# Minibinder substitutions against a bacterial OmpA-like domain

The target, from a bacterial OmpA-like domain-containing protein: MQSTAALKNIAKFLNANPEKKYLIVGHTDNVGDFDANIKLSTDRANAIVNVLVNKYSVNAAQLKAYGVGSTSPVANNATDDGTAINRRVEIVEQ

The starting design, a 70-residue minibinder: SKKEIVEAFFKKGKKLLKDNPGDEDALYDFAFSGYDILEEIEDDDGEDYEAFSAYLTAFLSKIEKIAKKQ

In silico complex, binder last:
Amino acid sequence: MQSTAALKNIAKFLNANPEKKYLIVGHTDNVGDFDANIKLSTDRANAIVNVLVNKYSVNAAQLKAYGVGSTSPVANNATDDGTAINRRVEIVEQ
Amino acid sequence: SKKEIVEAFFKKGKKLLKDNPGDEDALYDFAFSGYDILEEIEDDDGEDYEAFSAYLTAFLSKIEKIAKKQ
Repeated sequence: MQSTAALKNIAKFLNANPEKKYLIVGHTDNVGDFDANIKLSTDRANAIVNVLVNKYSVNAAQLKAYGVGSTSPVANNATDDGTAINRRVEIVEQ
Repeated sequence: SKKEIVEAFFKKGKKLLKDNPGDEDALYDFAFSGYDILEEIEDDDGEDYEAFSAYLTAFLSKIEKIAKKQ
């Protein structure tokens, strides 16, 4: 779960590097329909971009949002703790 | 039920906007928690997903407009 405190630190980093571009990549756990999870992760990534741009004044040109659904787990989806960890957003330098 | 959870979420959002319109951190944290509810919507035709997604988009837009009035 991304918090506004984490986004403030991310925005500070992005604003210090205005010439660099980043992908905001949303992820889900493996629960539910695969294509629905692609859409959900995309919607979550777009919401993160909205906050970075509108609240923290990040230049929209630095960011591009993508959702990859459940395709890149980092924890065990068979546990409640693992699924919670997989529901995340990552920042990837272009 | 999922419908009861969504209705409670709407009620809480309305109260936050009325009572704490200047607390942007709380408003954005609330909106982000809605995306976890979206993930749990079991929906054969996508209508409940799209309706709640539209609500969250509108909620984010309201926060934005409030911030711009300052």

Binder helices 2 and 3 lie against a helical face of the target that runs from Lys39 to Lys55, and helix 2 also reaches the target's N-terminus and nearby loops. Every structure and effect on binding described here is computed, not measured. Each candidate is made from the current lead, initially the starting design, and compared with it.

## Binder helices 2 and 3 along the helical face

For E24Y+Y49E, the predicted result is a loss in binding relative to the current lead. In the lead, binder Glu24 forms a salt bridge with target Lys55, while binder Tyr49 rests on target Lys39 and Leu40 and hydrogen-bonds to Asp43 and the Leu40 backbone. The candidate cannot be placed reliably, so its contacts are unknown, and either substitution could be responsible.

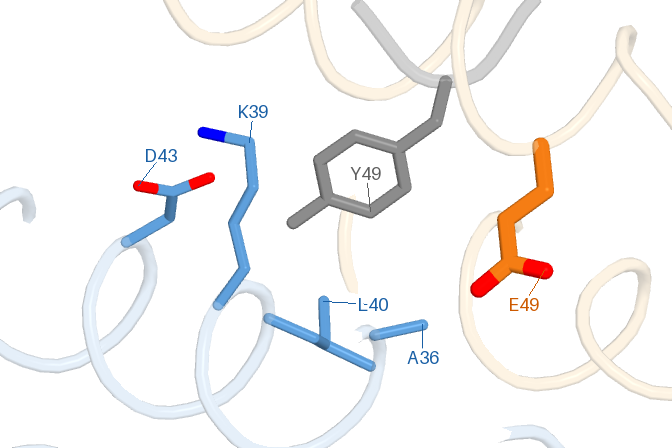
Y49E near target Lys39, Leu40 and Asp43, with the old side chain gray, the new one orange and target residues blue. In every panel, a dashed line is a polar contact in that particular model; only those that persist from model to model count as bonds in the text.

With Y28S, predicted binding appears diminished. The ring of binder Tyr28 covers target Val51 and Lys55, a surface that serine is probably too small to span. No dependable model of the complex emerges to check this.

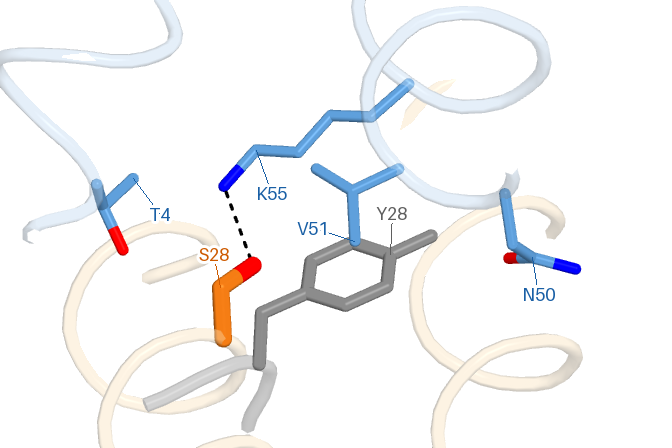
Y28S near target Val51 and Lys55.

Following E24D, computed binding is essentially unaltered. The shorter acid still pairs with target Lys55, which suggests that charge matters more than length here. The lead keeps Glu24.

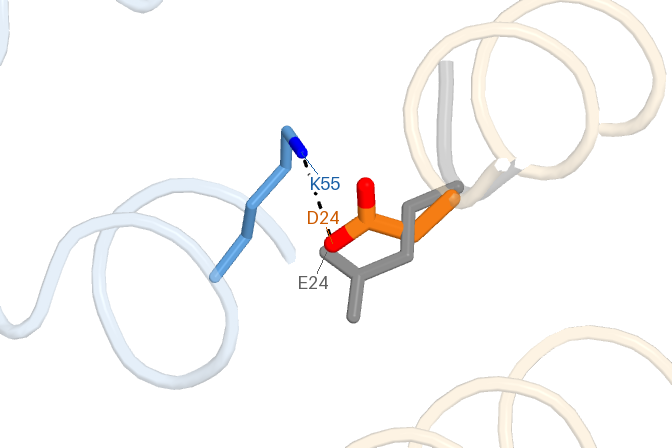
E24D beside target Lys55.

## Around target Leu40 and the neighboring loops

The predicted effect of E42K+T57K is favorable. Neither original residue touches the target consistently. Binder Lys42 now forms a salt bridge with target Asp29, hydrogen-bonds to Asn37 and the Val31 backbone, and lies against both residues. On helix 3, Lys57 pairs with target Asp43, although it sits near the like-charged Lys39.

Binder Asp43 also settles against target Val31, while Glu39 loses its bridge to target Arg87 and Tyr49 gives up target Lys39 and Asp43. Each lysine finds an acidic partner, which plausibly outweighs these losses, but their shares cannot be separated. This candidate becomes the current lead.

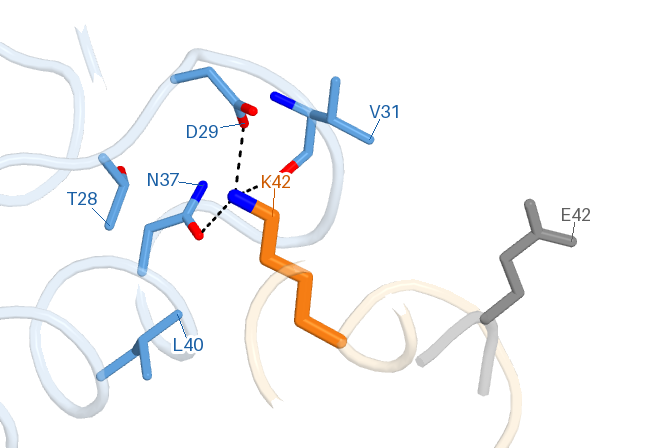
E42K near target Asp29, Val31 and Asn37, with the old binder laid onto the new pose.

For D25E+D36I+K57R, the prediction is a large loss in binding. All three binder positions make salt bridges in the lead: Asp25 with target Lys55, Asp36 with target Arg44, and Lys57 with target Asp43. Isoleucine cannot form such a pair, and the other two substitutions keep their charge but change reach. With no trustworthy placement of the candidate, the cause stays open.

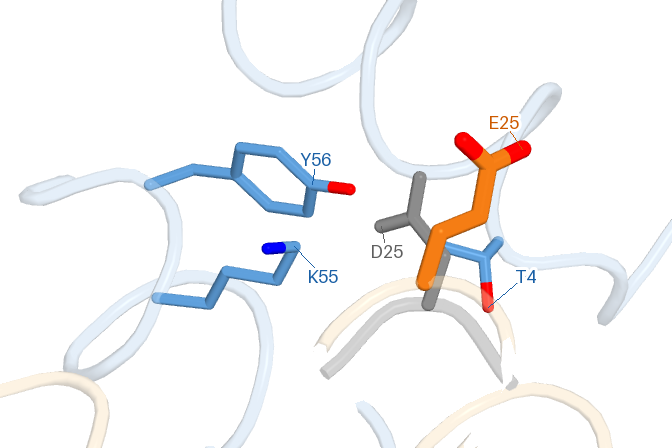
D25E near target Thr4, Lys55 and Tyr56.

In the presence of Y49F, modelled binding appears enhanced. Binder Tyr49 by now only leans on target Leu40, whereas phenylalanine contacts both Leu40 and Ala36. A hydroxyl without a steady partner is probably a poor match for this nonpolar patch. Binder Asp36 also gains a hydrogen bond to target Gln2, and Lys57 adds close contact with target Asp43. Phe49 is carried forward.

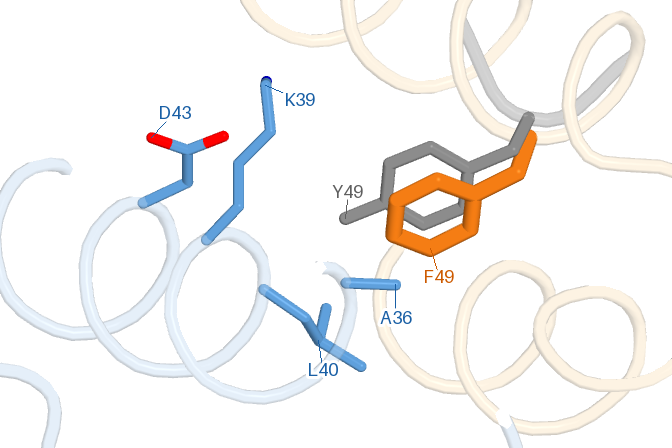
Y49F near target Ala36 and Leu40.

Following E39G, predicted binding is reduced. Binder Glu39 forms a salt bridge with target Arg44 and lies against Leu40 and Arg87, while glycine only grazes Leu40. Relief from the nearby negative charge of target Asp29 apparently does not make up for this, and glycine may also loosen helix 2. The lead retains Glu39.

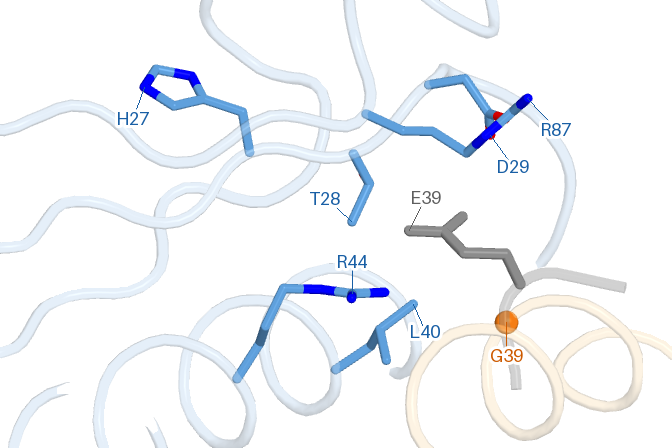
E39G among target Asp29, Leu40, Arg44 and Arg87.

The computed effect of D25N+K42R is strongly detrimental. Binder Arg42 reproduces the lysine's contacts with target Asp29, Val31 and Asn37, but Asn25 offers target Lys55 only a hydrogen bond in place of a salt bridge. The lost charge is a plausible cause, though it is not isolated. Binder contacts with target Gln2, and that of binder Asp43 with Val31, also disappear.

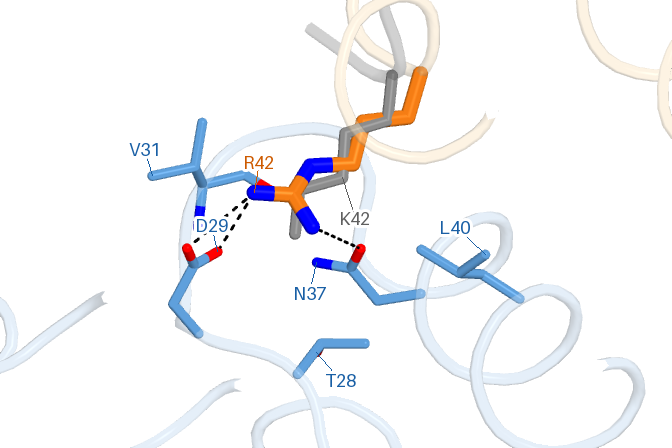
K42R near target Asp29, Val31 and Asn37.

## The target's N-terminus and the Ala47 to Asn54 surface

For Y28E+D29L+L38P, the predicted result is a large loss against the current lead. The substitutions remove the ring over target Val51 and Lys55, the acid that hydrogen-bonds to the side chain and backbone of target Thr4, and a leucine resting on target Leu40. Proline is also likely to distort helix 2. The binder's position is too uncertain to tell these effects apart.

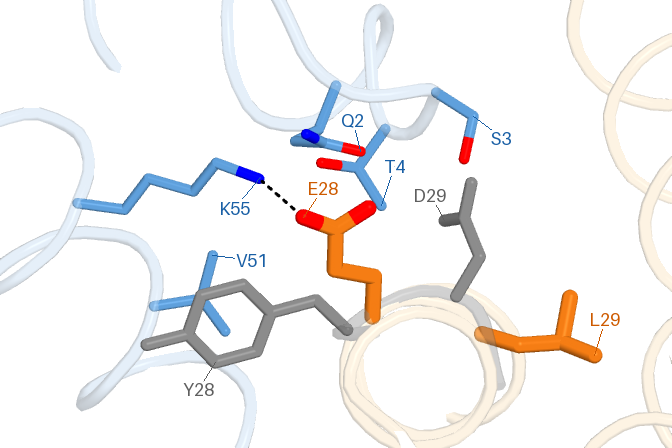
Y28E and D29L near target Thr4, Val51 and Lys55.

With F32L, predicted binding appears enhanced. Binder Phe32 touches target Gln2, Leu7, Ala47, Ile48 and Val51. Leucine gives up Leu7 and Ile48 but adds a hydrogen bond from its backbone to Gln2, and binder Leu60 comes into contact with target Ala47. The smaller side chain may let the helices seat more comfortably, although the contacts alone do not establish this. Leu32 joins the lead.

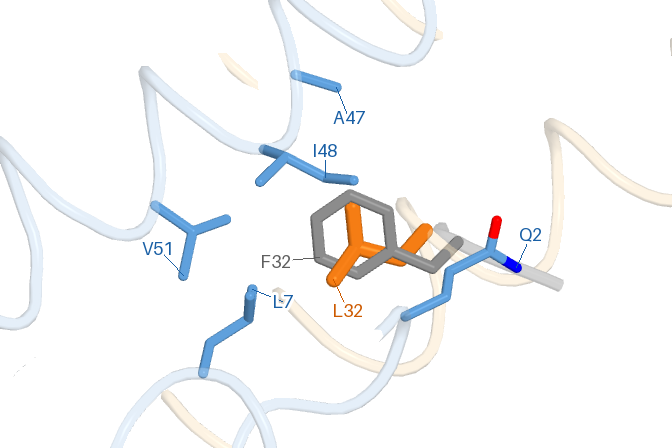
F32L among target Gln2, Leu7, Ala47, Ile48 and Val51.

Following D48L+L60F+E64V, computed binding is improved. On helix 3, position 48 makes no lasting target contact in either form, and Phe60 rests on target Ala47 as leucine does. Val64 stays against target Asn54 but lacks the glutamate's hydrogen bonds to Asn50 and Asn54. Greater nonpolar coverage might help, but no new contact accounts for the gain, and no single substitution can be credited. All three are carried forward.

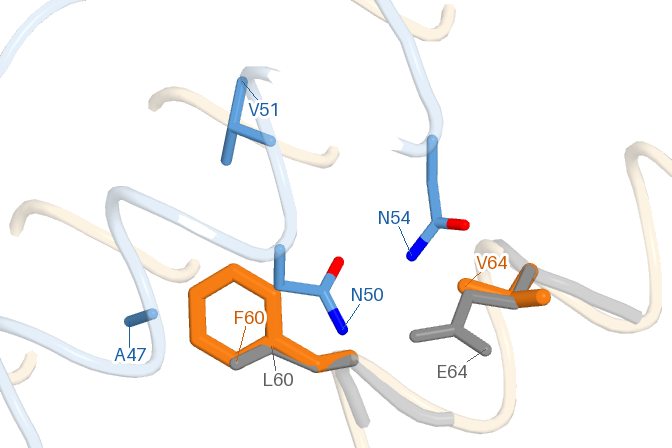
L60F and E64V near target Ala47, Asn50 and Asn54.

## Binder helix 1 and the first half of helix 2

The predicted effect of I5V is neutral. Neither side chain at this helix 1 position engages the target steadily, so trimming a methyl group presumably matters little. Ile5 stays.

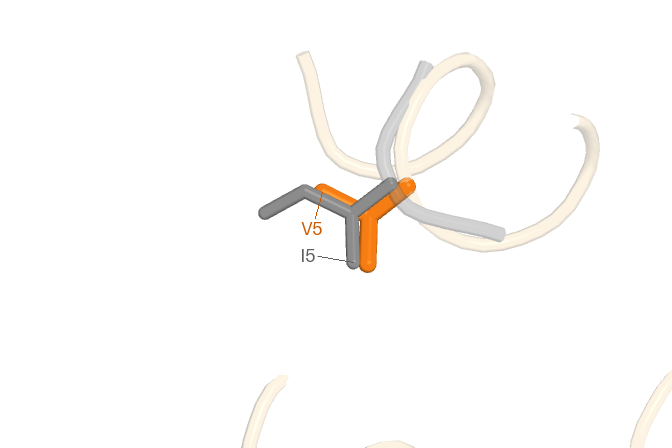
I5V, with no target residue close enough to be drawn.

For D25Y+S53N, the model gives a large loss in binding. Binder Tyr25 spreads over target Thr4, Ala5 and Lys55 but cannot keep the salt bridge, and binder Asp29 no longer sits snugly against Thr4. Binder Ser53 hydrogen-bonds to target Lys39 and Asp43, whereas asparagine keeps only Asp43. Both substitutions sacrifice a polar interaction, so either may contribute.

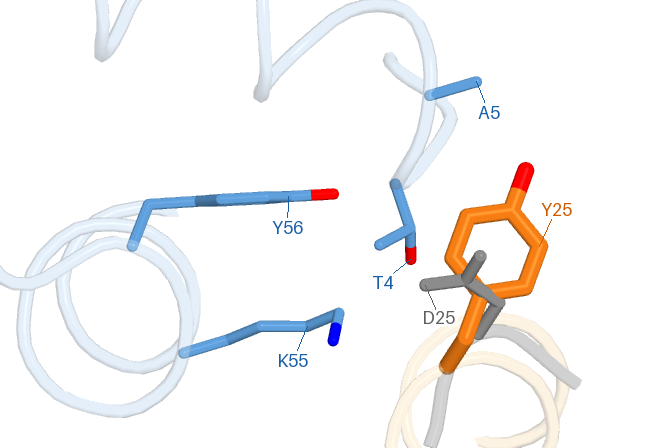
D25Y near target Thr4, Ala5 and Lys55.

In the presence of Y28V, predicted binding appears sharply diminished. Valine still touches target Val51 and Lys55 and adds Thr4, but binder Leu32 loses Val51 while Phe60 gains it. Together with Y28S, this suggests that a small side chain cannot replace the ring's broad surface, even when it reaches the same partners.

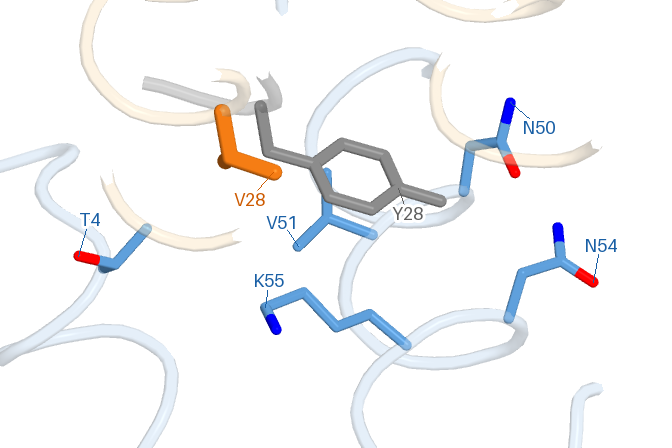
Y28V near target Thr4, Val51 and Lys55.

Following E7D, modelled binding is about the same. This helix 1 position keeps its charge and has no persistent target contact before or after. The lead keeps Glu7.

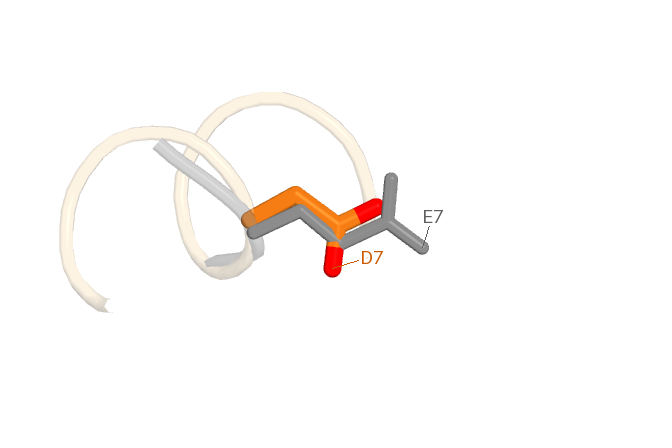
E7D, with no target residue near enough to be shown.

The predicted effect of E24R is strongly detrimental. Binder Arg24 hydrogen-bonds to the backbone of target Asn54 and lies along Lys55, but the salt bridge is gone and a positive charge takes the acid's place. Given that E24D is tolerated, negative charge seems to be what this position supplies.

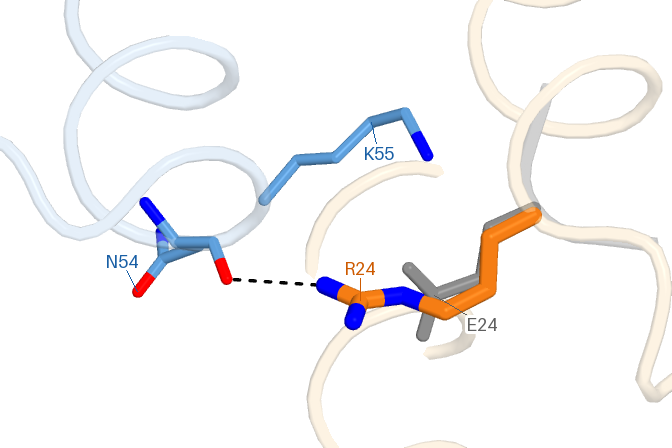
E24R beside target Asn54 and Lys55.

For L32F, the prediction is a loss relative to the current lead. Binder Leu32 now rests on target Ser3 and Val51. The restored ring again reaches Gln2, Leu7, Ala47, Ile48 and Val51, but binder Asp36 loses its salt bridge with target Arg44. As with F32L, leucine is favored despite touching fewer residues, and it is retained.

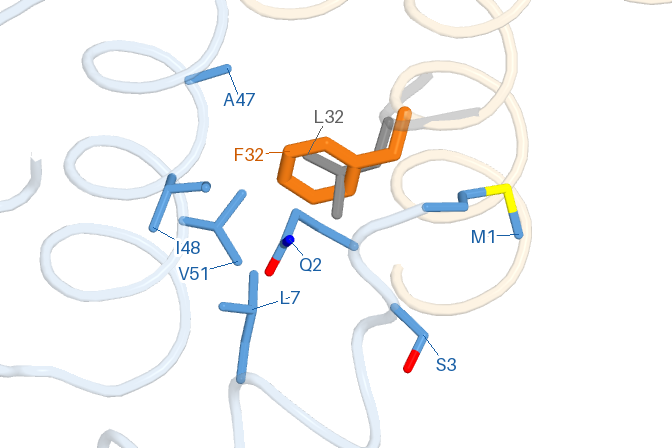
L32F among target Gln2, Ser3, Leu7, Ala47, Ile48 and Val51.

## The interface as a whole

The best design carries F32L+E42K+D48L+Y49F+T57K+L60F+E64V. It is predicted to bind far better than the starting design, with a confidently modelled interface.

Its sequence: SKKEIVEAFFKKGKKLLKDNPGDEDALYDFALSGYDILEEIKDDDGELFEAFSAYLKAFFSKIVKIAKKQ

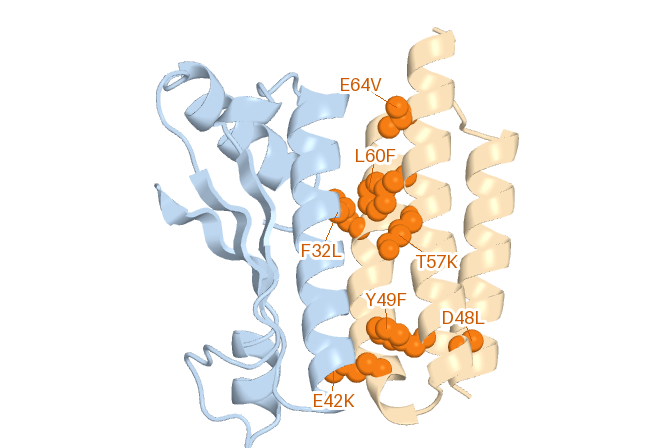
The final complex, with the target pale blue, the binder pale orange and side chains that differ from the start as orange spheres.

The predictions favor a binder that matches the target's charges around a nonpolar center. Acids at binder positions 24 and 25 meet target Lys55, and those at 36 and 39 meet target Arg44. Lysines at 42 and 57, favored as a pair, meet target Asp29 and Asp43. Binder Asp29 hydrogen-bonds to target Thr4, and Ser53 to target Lys39 and Asp43.

For packing, the predictions favor tyrosine at binder position 28 over target Val51 and Lys55, leucine rather than phenylalanine at 32, and phenylalanine rather than tyrosine at 49 against target Ala36 and Leu40. Binder Tyr35 and Leu38 cover the target's Leu40 to Ala47 stretch, while Phe60 and Val64 are supported only jointly with Leu48.

They disfavor a positive charge at binder position 24, small residues at 28 and glycine at 39. Replacing Asp25 also fares poorly, though only ever alongside other substitutions, and conservative changes at helix 1 positions 5 and 7 offer no predicted benefit.